User: The target is a phage protein from a Muldoonvirus, possibly just one domain of it, and the binder is an antibody Fv.

Target sequence: MSSKLNVRKFGIVKLKEMSDNAWLNIAGIDATSSTGIKLKKLEGQLIEDAVVFDEYDDGIYLDTWVDARALGAYCLPFSFFEVVSGEVE

Starting VH and VL: VH: EVQLVESGAEVKKPGASVKVSCKASGYTSTDVNMHWVRQAPGQRLEWMGWINPDDAYKKYSQKFQDRVTITRDTSASTAYMELSSLRSEDTAIYYCARDEDDDDDDDFSDNFGNMAYWGQGTLVTVSS VL: QSALTQPASVSGSPGQSITISCTGTSSDIGRGKDVSWFQQHPGKAPKLMLYDVSKRASGVSSRFSGSKSGNTASLTISGLQAEDEADYYCSSIAIRFDVVFGGGTKLTVL

Backbone model:
Amino acid sequence: MSSKLNVRKFGIVKLKEMSDNAWLNIAGIDATSSTGIKLKKLEGQLIEDAVVFDEYDDGIYLDTWVDARALGAYCLPFSFFEVVSGEVE
Amino acid sequence: EVQLVESGAEVKKPGASVKVSCKASGYTSTDVNMHWVRQAPGQRLEWMGWINPDDAYKKYSQKFQDRVTITRDTSASTAYMELSSLRSEDTAIYYCARDEDDDDDDDFSDNFGNMAYWGQGTLVTVSS
Amino acid sequence: QSALTQPASVSGSPGQSITISCTGTSSDIGRGKDVSWFQQHPGKAPKLMLYDVSKRASGVSSRFSGSKSGNTASLTISGLQAEDEADYYCSSIAIRFDVVFGGGTKLTVL
Repeated sequence: MSSKLNVRKFGIVKLKEMSDNAWLNIAGIDATSSTGIKLKKLEGQLIEDAVVFDEYDDGIYLDTWVDARALGAYCLPFSFFEVVSGEVE
Repeated sequence: EVQLVESGAEVKKPGASVKVSCKASGYTSTDVNMHWVRQAPGQRLEWMGWINPDDAYKKYSQKFQDRVTITRDTSASTAYMELSSLRSEDTAIYYCARDEDDDDDDDFSDNFGNMAYWGQGTLVTVSS
Repeated sequence: QSALTQPASVSGSPGQSITISCTGTSSDIGRGKDVSWFQQHPGKAPKLMLYDVSKRASGVSSRFSGSKSGNTASLTISGLQAEDEADYYCSSIAIRFDVVFGGGTKLTVL
């Protein structure tokens, strides 16, 4: 039995500067790859219209992710972000 | 200008696997997503997944993630889609598609997911 | 995988305008990440017509325009011509970056 995807929206979040180890071991992204280099350029930047969702596998919580237009096709762990502007409907 | 040429039609039995290739030419960036999309006879388009050919970073549709493998060979400018444990309902035309190049400073621009270029399609027939 | 809702068919006469709707949810079209439209003639691969809601792909006539309001995107074709007769699909990028297609709309030019 799978759970529905629960989403929360935030007006503005900030991508924190994270170590290469955090990128690899938490986000699963090699910080020196082309994907990693592009995403790391967003560190310190404000990201608008963020959507935060929990990932489950057969009812078991796996992680919480951020999705936003500025991230393109990628999602990053919510722990990589500081909430700047509160949750919106 | 941008051309995507897929491998030829395949006939397979249930339980087998198929691997479709998609050779790309005429573009300037390898850092643009390549998608696989299928269409069963008389049915809508179904997205299967994408790959970033530069570093092989990829995502699969939840429907196909247990059976699909998307890979690439940068030296051959070729992406591959392999679908295993074939069933009769997997009979479809399999397309590769590529997003438009984005060399602007906007790394994840409005071109993401636009699938501007398409291969000719590869018919895979699964029959017992 | 959820589909975006499109009418099964629409029709119009040469020279007229028609609109094809594409309705999703706040998790795809309402999210505003991207909406694309594809034209597909029988036996052919899809062709990108519009992307990012309203931007025309290279070489696409200005007769094709797009818009979005809430969870519904629209493709409008003005000055209908016989060659516009085809299937039309919308797509959107949903949460988790899944690409979701609509069920398709058959346009008939009478």

Where does the antibody sit?

Model: It covers a site built from helices, strands and loops. Hydrophobic Ile29, Leu71 and Tyr74 lie among polar Ser33, Ser34 and Thr35 and charged Lys38, Asp67 and Arg69, with Leu5, Val51 and Phe53 forming another hydrophobic patch.

All structures here are computed, as is every verdict on whether binding strengthens, weakens or holds; nothing is measured. Antibody residues are marked VH or VL and numbered sequentially along each chain, while unmarked residues are the target's. Each round builds on the best design so far and is compared with it.

User: What happens with VH Y57M, VL G32A and VL K33D?

Model: The combination is computed to be unfavorable, and its pose is uncertain. In the starting design, VH Tyr57 in CDR-H2 rests against Ile29, Thr35 and Tyr74, while in CDR-L1, VL Gly32 grazes Arg69 and VL Lys33 forms a salt bridge with Asp67. Aspartate could repel Asp67, though the mutations' effects cannot be separated.

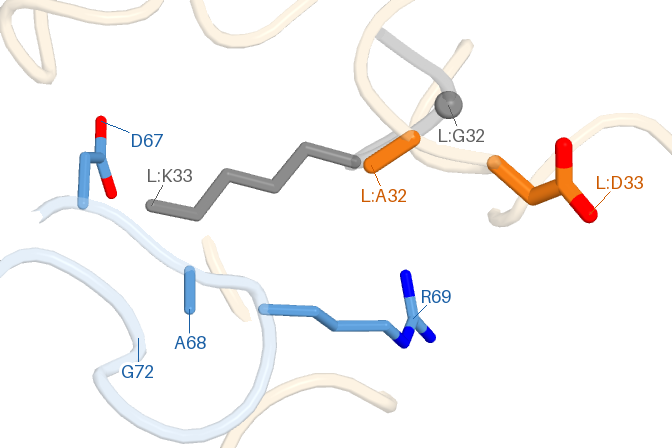
VL K33D and G32A overlaid on the earlier pose near Asp67, Arg69 and Gly72, with old side chains gray, new ones orange and target residues blue. Throughout, dashed lines are the polar contacts of just the one model drawn; the discussion ignores those that don't recur across predictions.

User: How about VH F108P with VL F97M?

Model: These are computed to be about neutral, so the starting design stays. VH Phe108 in CDR-H3 contacts Lys38, Leu39, Leu71, Gly72 and Tyr74, whereas proline only brushes Ala70 through Ala73. In CDR-L3, VL Met97 keeps Ala73 and Cys75 but loses Tyr74. The pose shifts, and new hydrogen bonds from VH Asp54 may offset the lost packing.

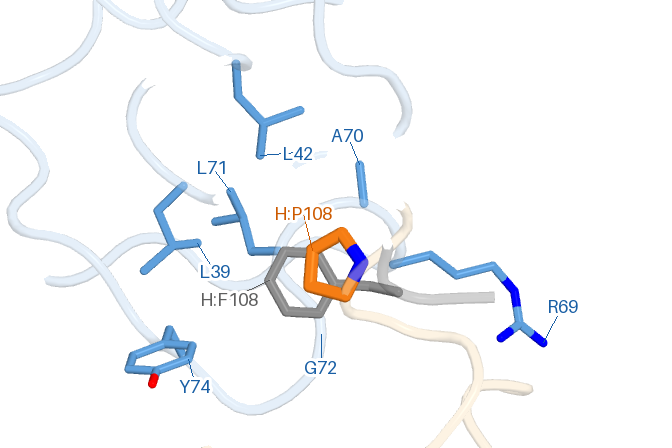
VH F108P with Leu39, Leu71, Gly72 and Tyr74.

User: And VH Y57Q with VL V99I?

Model: This pair is computed to be unfavorable. No reliable pose emerges, so only the old contacts offer clues. VL Val99 has no stable contact, while polar glutamine plausibly replaces the VH Tyr57 ring poorly against Ile29 and Tyr74.

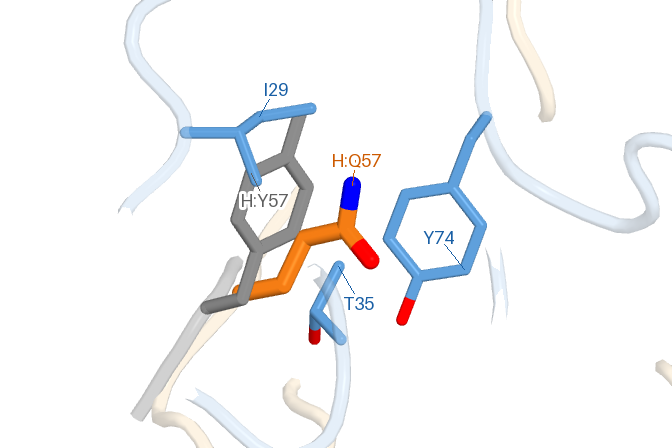
VH Y57Q overlaid on the earlier pose beside Ile29, Thr35 and Tyr74.

User: What do VH P53L and S109Y do?

Model: They are computed to be strongly unfavorable, with no dependable placement on the target. Neither original residue makes a steady contact, so contacts don't explain this. Removing proline might loosen CDR-H2, or tyrosine might crowd CDR-H3.

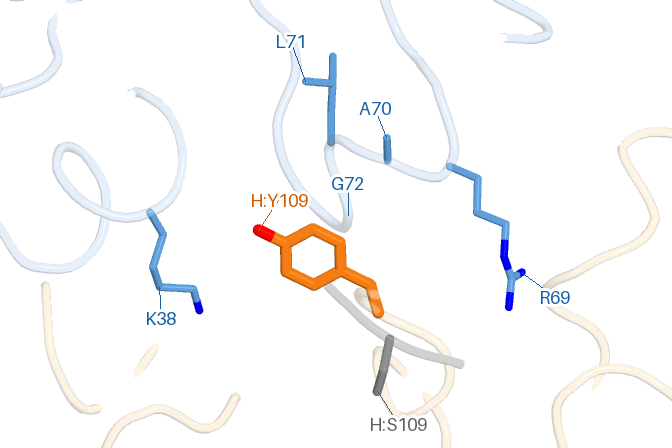
VH S109Y overlaid on the earlier pose near Lys38, Arg69 and Ala70.

User: Suppose the mutations are VH D55E and VL R31T?

Model: The change is computed to be highly unfavorable and leaves the pose unresolved. VH Asp55 hydrogen-bonds to Ser34 and Thr35, including the latter's backbone, and glutamate may be too long for that arrangement. Threonine also cannot reproduce the salt bridge from VL Arg31 to Asp67.

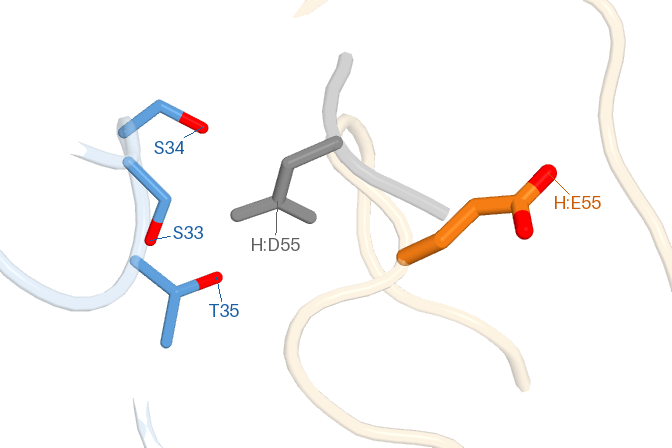
VH D55E overlaid on the earlier pose at Ser33, Ser34 and Thr35.

User: How do VH D31E and D54A fare?

Model: Together they are computed to be unfavorable, without a trustworthy pose. VH Asp31 in CDR-H1 pairs with Lys38, and VH Asp54 hydrogen-bonds to Ser34. Glutamate keeps the charge but alters the reach, and alanine's side chain cannot hydrogen-bond. Either could matter.

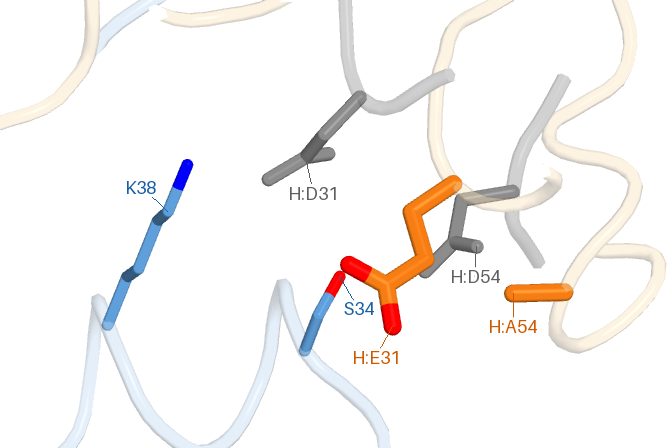
VH D31E and D54A with Ser34 and Lys38.

User: What about VH Y57T, VH F112I and VL G32S?

Model: A strongly unfavorable effect is computed, and the new contacts are uncertain. Threonine is probably too short to cover Ile29 and Tyr74 as VH Tyr57 does. However, VH Phe112 also gives up its ring against Gly72 and Ala73, and VL Ser32 adds a side chain near Arg69.

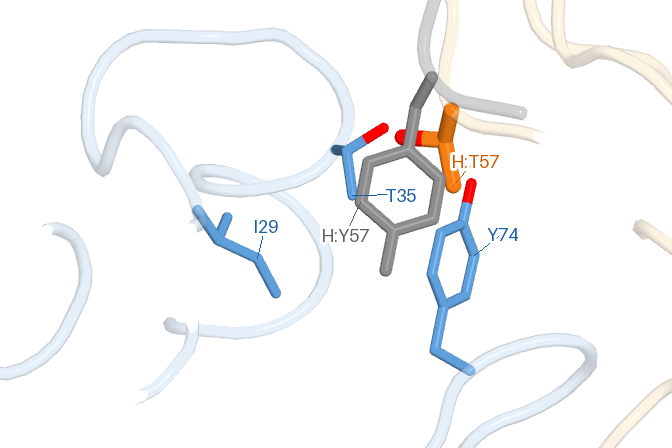
VH Y57T overlaid on the earlier pose with Ile29, Thr35 and Tyr74.

User: And VH D54G with F108Y?

Model: That pairing is computed to be very unfavorable, with no convincing pose. Glycine removes the VH Asp54 side chain that bonds to Ser34 and makes the loop more flexible. VH Tyr108 might also push a hydroxyl into the hydrophobic surroundings of Leu39 and Leu71.

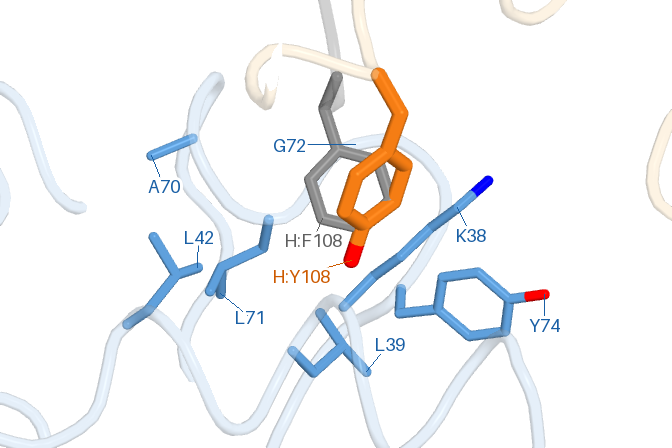
VH F108Y among Lys38, Leu39, Leu71 and Tyr74.

User: What comes of VH D54Y and D107E?

Model: They are computed to be unfavorable, and the placement is again doubtful. VH Asp107 only grazes Lys38, and glutamate preserves its charge. The loss of VH Asp54's compact hydrogen bond to Ser34 seems likelier to matter, since alanine and glycine there also accompany setbacks.

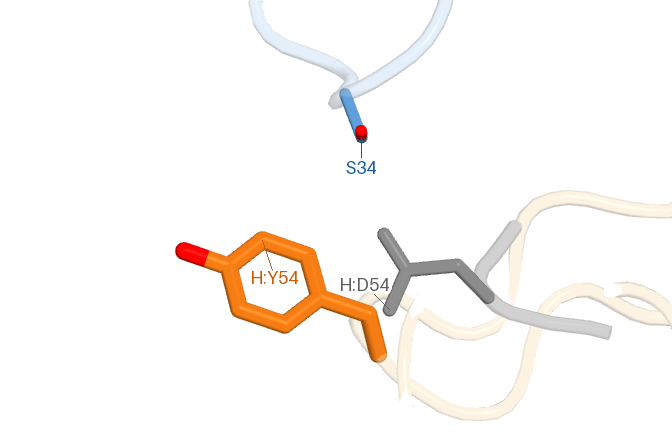
VH D54Y next to Ser34.

User: How does VH F108I do with VL F97G?

Model: This pair is computed to be favorable and becomes the best design so far. VH Ile108 keeps Lys38, Leu39, Leu71 and Tyr74, while VL Gly97 gives up the packing on Ala73, Tyr74 and Cys75. VH Asp31 gains a hydrogen bond to Ser34, and VH Ser109 reaches Ala70. Less bulk may let the loops settle, though neither mutation can be credited alone.

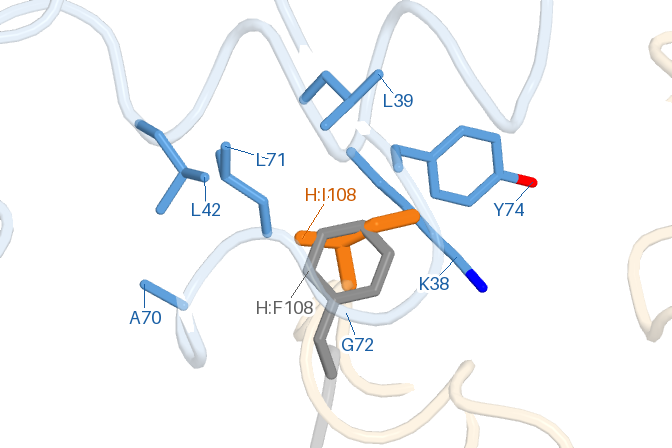
VH F108I with Lys38, Leu39, Leu71 and Tyr74.

User: On that design, what about VH N52D, Y57M and S109T?

Model: The trio is computed to be markedly unfavorable and yields no reliable pose. VH Asn52 hydrogen-bonds to Thr35; aspartate cannot donate such a bond and adds charge beside two other CDR-H2 aspartates. VH Tyr57's packing on Ile29 and Tyr74, and VH Ser109's on Ala70, may also suffer.

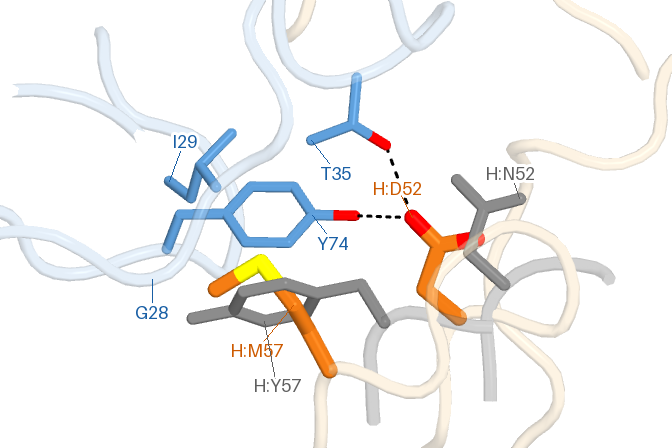
VH Y57M and N52D near Ile29, Thr35 and Tyr74.

User: And VH Y57V with VL K33Q?

Model: The result is computed to be unfavorable. VH Val57 touches Thr35 instead of Ile29 and Tyr74, suggesting it is too short to span them. VL Gln33 still lies against Arg69, as the lysine does, but lacks its charge. Elsewhere, contacts with Ser34, Ala70 and Leu71 drop away.

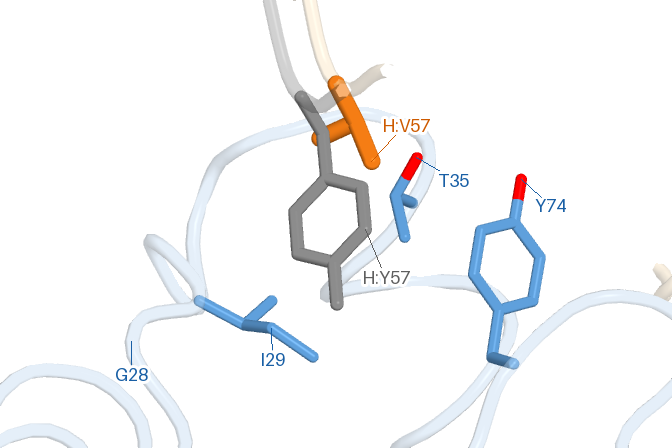
VH Y57V with Ile29, Thr35 and Tyr74.

User: What is the effect of VH A56G and VL G32A?

Model: It is computed to be favorable, and both mutations join the best design so far. Direct contacts explain little: VH Gly56 newly skims Gly28, and VL Ala32 loses a faint touch on Arg69. CDR-H2 may be adjusting, since VH Asn52 gains a hydrogen bond to Tyr74 and VH Asp54 takes over the one to Ser33 from VH Asp55.

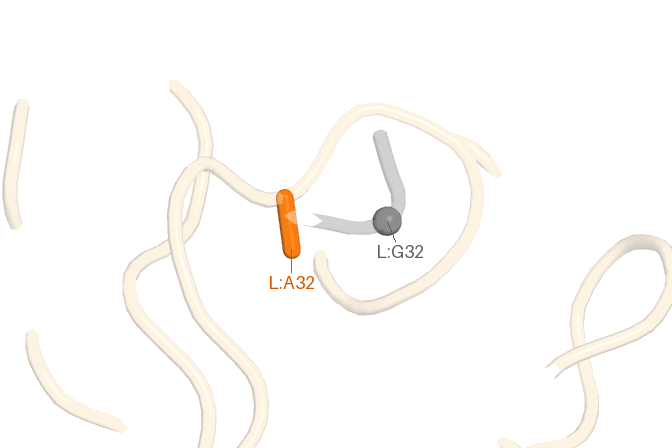
VL G32A, with the old binder laid onto the new pose and no target residue close enough to draw.

User: What about VH D99E, D102Y and F112I?

Model: All three carry forward, because the set is computed to be favorable. VH Asp102 hardly reaches Lys38, whereas tyrosine hydrogen-bonds to it and packs against it, a pairing suited to lysine's charged tip and hydrocarbon stem. VH Ile112 rests on Gly72, where the phenylalanine only brushes Arg69 and Ala73. VH position 99 makes no steady contact either way. Each mutation's share is unknown.

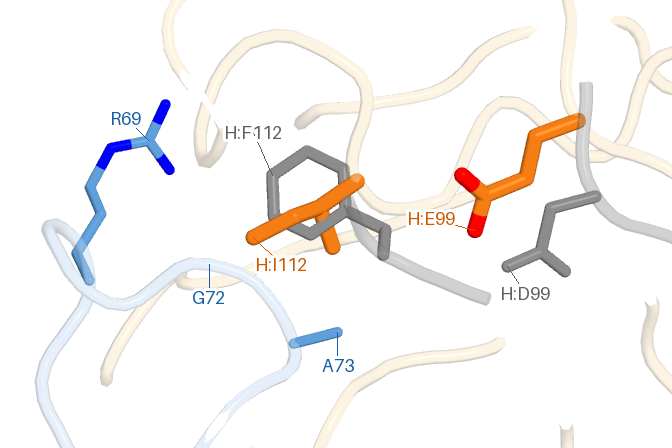
VH F112I and D99E with Arg69, Gly72 and Ala73.

User: How do VH Y57M, VL I93L and VL D98Q compare?

Model: They are computed to be strongly unfavorable. VH Met57 retains Ile29 and Tyr74 but loses Thr35. VL Leu93 adds a contact with Ala73, and VL position 98 has no stable contact before or after. Hydrogen bonds around Ser34 rearrange, and the one from VH Asp31's backbone to Lys38 disappears.

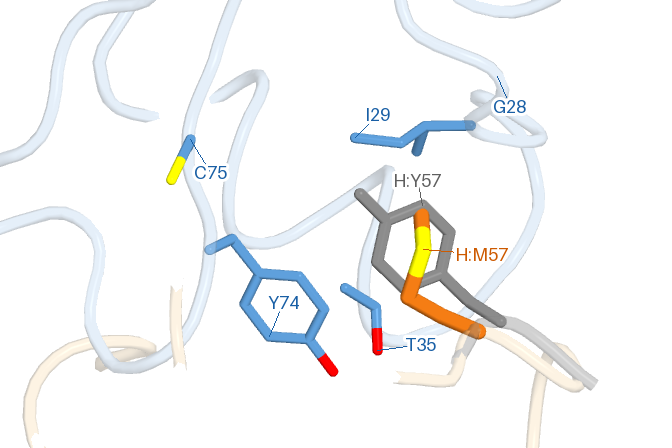
VH Y57M beside Ile29, Thr35 and Tyr74.

User: And just VH Y57M with VL I93L?

Model: This too is computed to be strongly unfavorable, so VL D98Q isn't needed for the decline. VH Met57 now keeps Thr35 and Tyr74 but misses Ile29, while VL Leu93 again meets Ala73. A flexible methionine apparently cannot cover all three residues as the flat ring does.

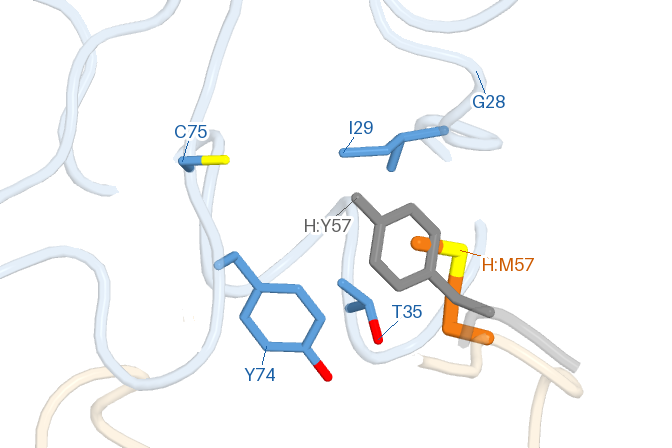
VH Y57M with Gly28, Ile29, Thr35 and Tyr74.

User: What if VL I93L comes with VH K58T?

Model: That is computed to be unfavorable, though less severely. VH position 58 makes no steady contact with either side chain. VL Leu93 reaches Ala73, but the hydrogen bonds from VH Asp31's backbone to Lys38 and from VH Asn52 to Ser34 vanish, as in both other designs carrying it. It may nudge the interface out of register.

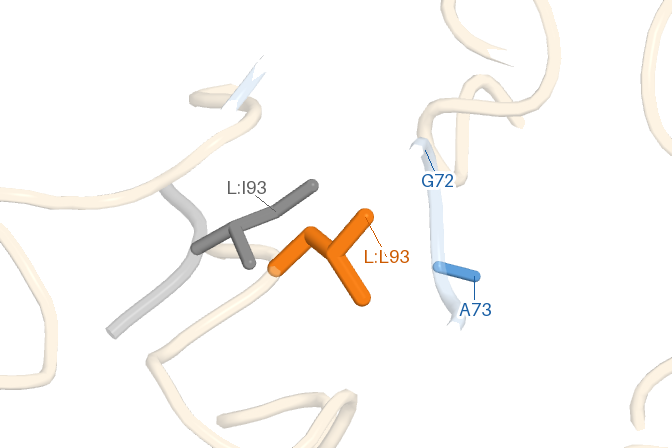
VL I93L near Gly72 and Ala73.

User: And VH W50M with Y57M?

Model: The double mutation is computed to be highly unfavorable. VH Trp50 lies against Ala73 and Tyr74, and VH Tyr57 against Ile29, Thr35 and Tyr74, yet neither methionine holds a steady contact. A new salt bridge from VH Asp106 to Lys41 apparently cannot compensate for losing both rings.

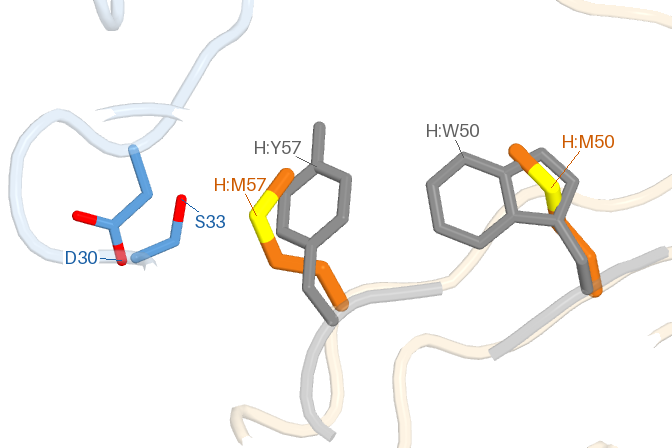
VH Y57M and W50M near Asp30 and Ser33, with the old binder laid onto the new pose.

User: Which design is best overall?

Model: It is the one combining VH A56G, D99E, D102Y, F108I and F112I with VL G32A and F97G. It is computed to be far more favorable than the start, and its interface is predicted with confidence.

Final VH and VL: VH: EVQLVESGAEVKKPGASVKVSCKASGYTSTDVNMHWVRQAPGQRLEWMGWINPDDGYKKYSQKFQDRVTITRDTSASTAYMELSSLRSEDTAIYYCAREEDYDDDDDISDNIGNMAYWGQGTLVTVSS VL: QSALTQPASVSGSPGQSITISCTGTSSDIGRAKDVSWFQQHPGKAPKLMLYDVSKRASGVSSRFSGSKSGNTASLTISGLQAEDEADYYCSSIAIRGDVVFGGGTKLTVL

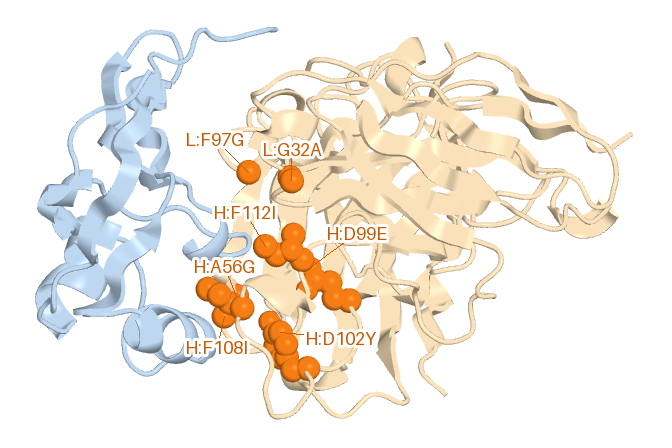
The whole final complex, with the target pale blue, the binder pale orange and side chains that differ from the start as orange spheres.

User: So what does this target want from a binder?

Model: The predictions favor aromatic rings at VH Trp50 and Tyr57 against Tyr74, with short polar side chains at VH Asn52, Asp54 and Asp55 bonding to the Ser33 to Thr35 stretch. Lys38 suits acidic VH Asp31 alongside VH Tyr102, and isoleucines at VH 108 and 112 fit around Leu71 and Gly72.

Complementary charges pair VL Arg31 and Lys33 with Asp67, and VL Asp52 with Arg69. Hydrophobic VL Ile95 covers Leu5, Val7, Val51 and Phe53, although no round varies it.

The predictions argue against replacing VH Tyr57 or Asp54, lengthening VH Asp55, removing the positive charges facing Asp67, or putting leucine at VL 93, even though it adds a contact. Since mutations always come in groups, these preferences remain inferences.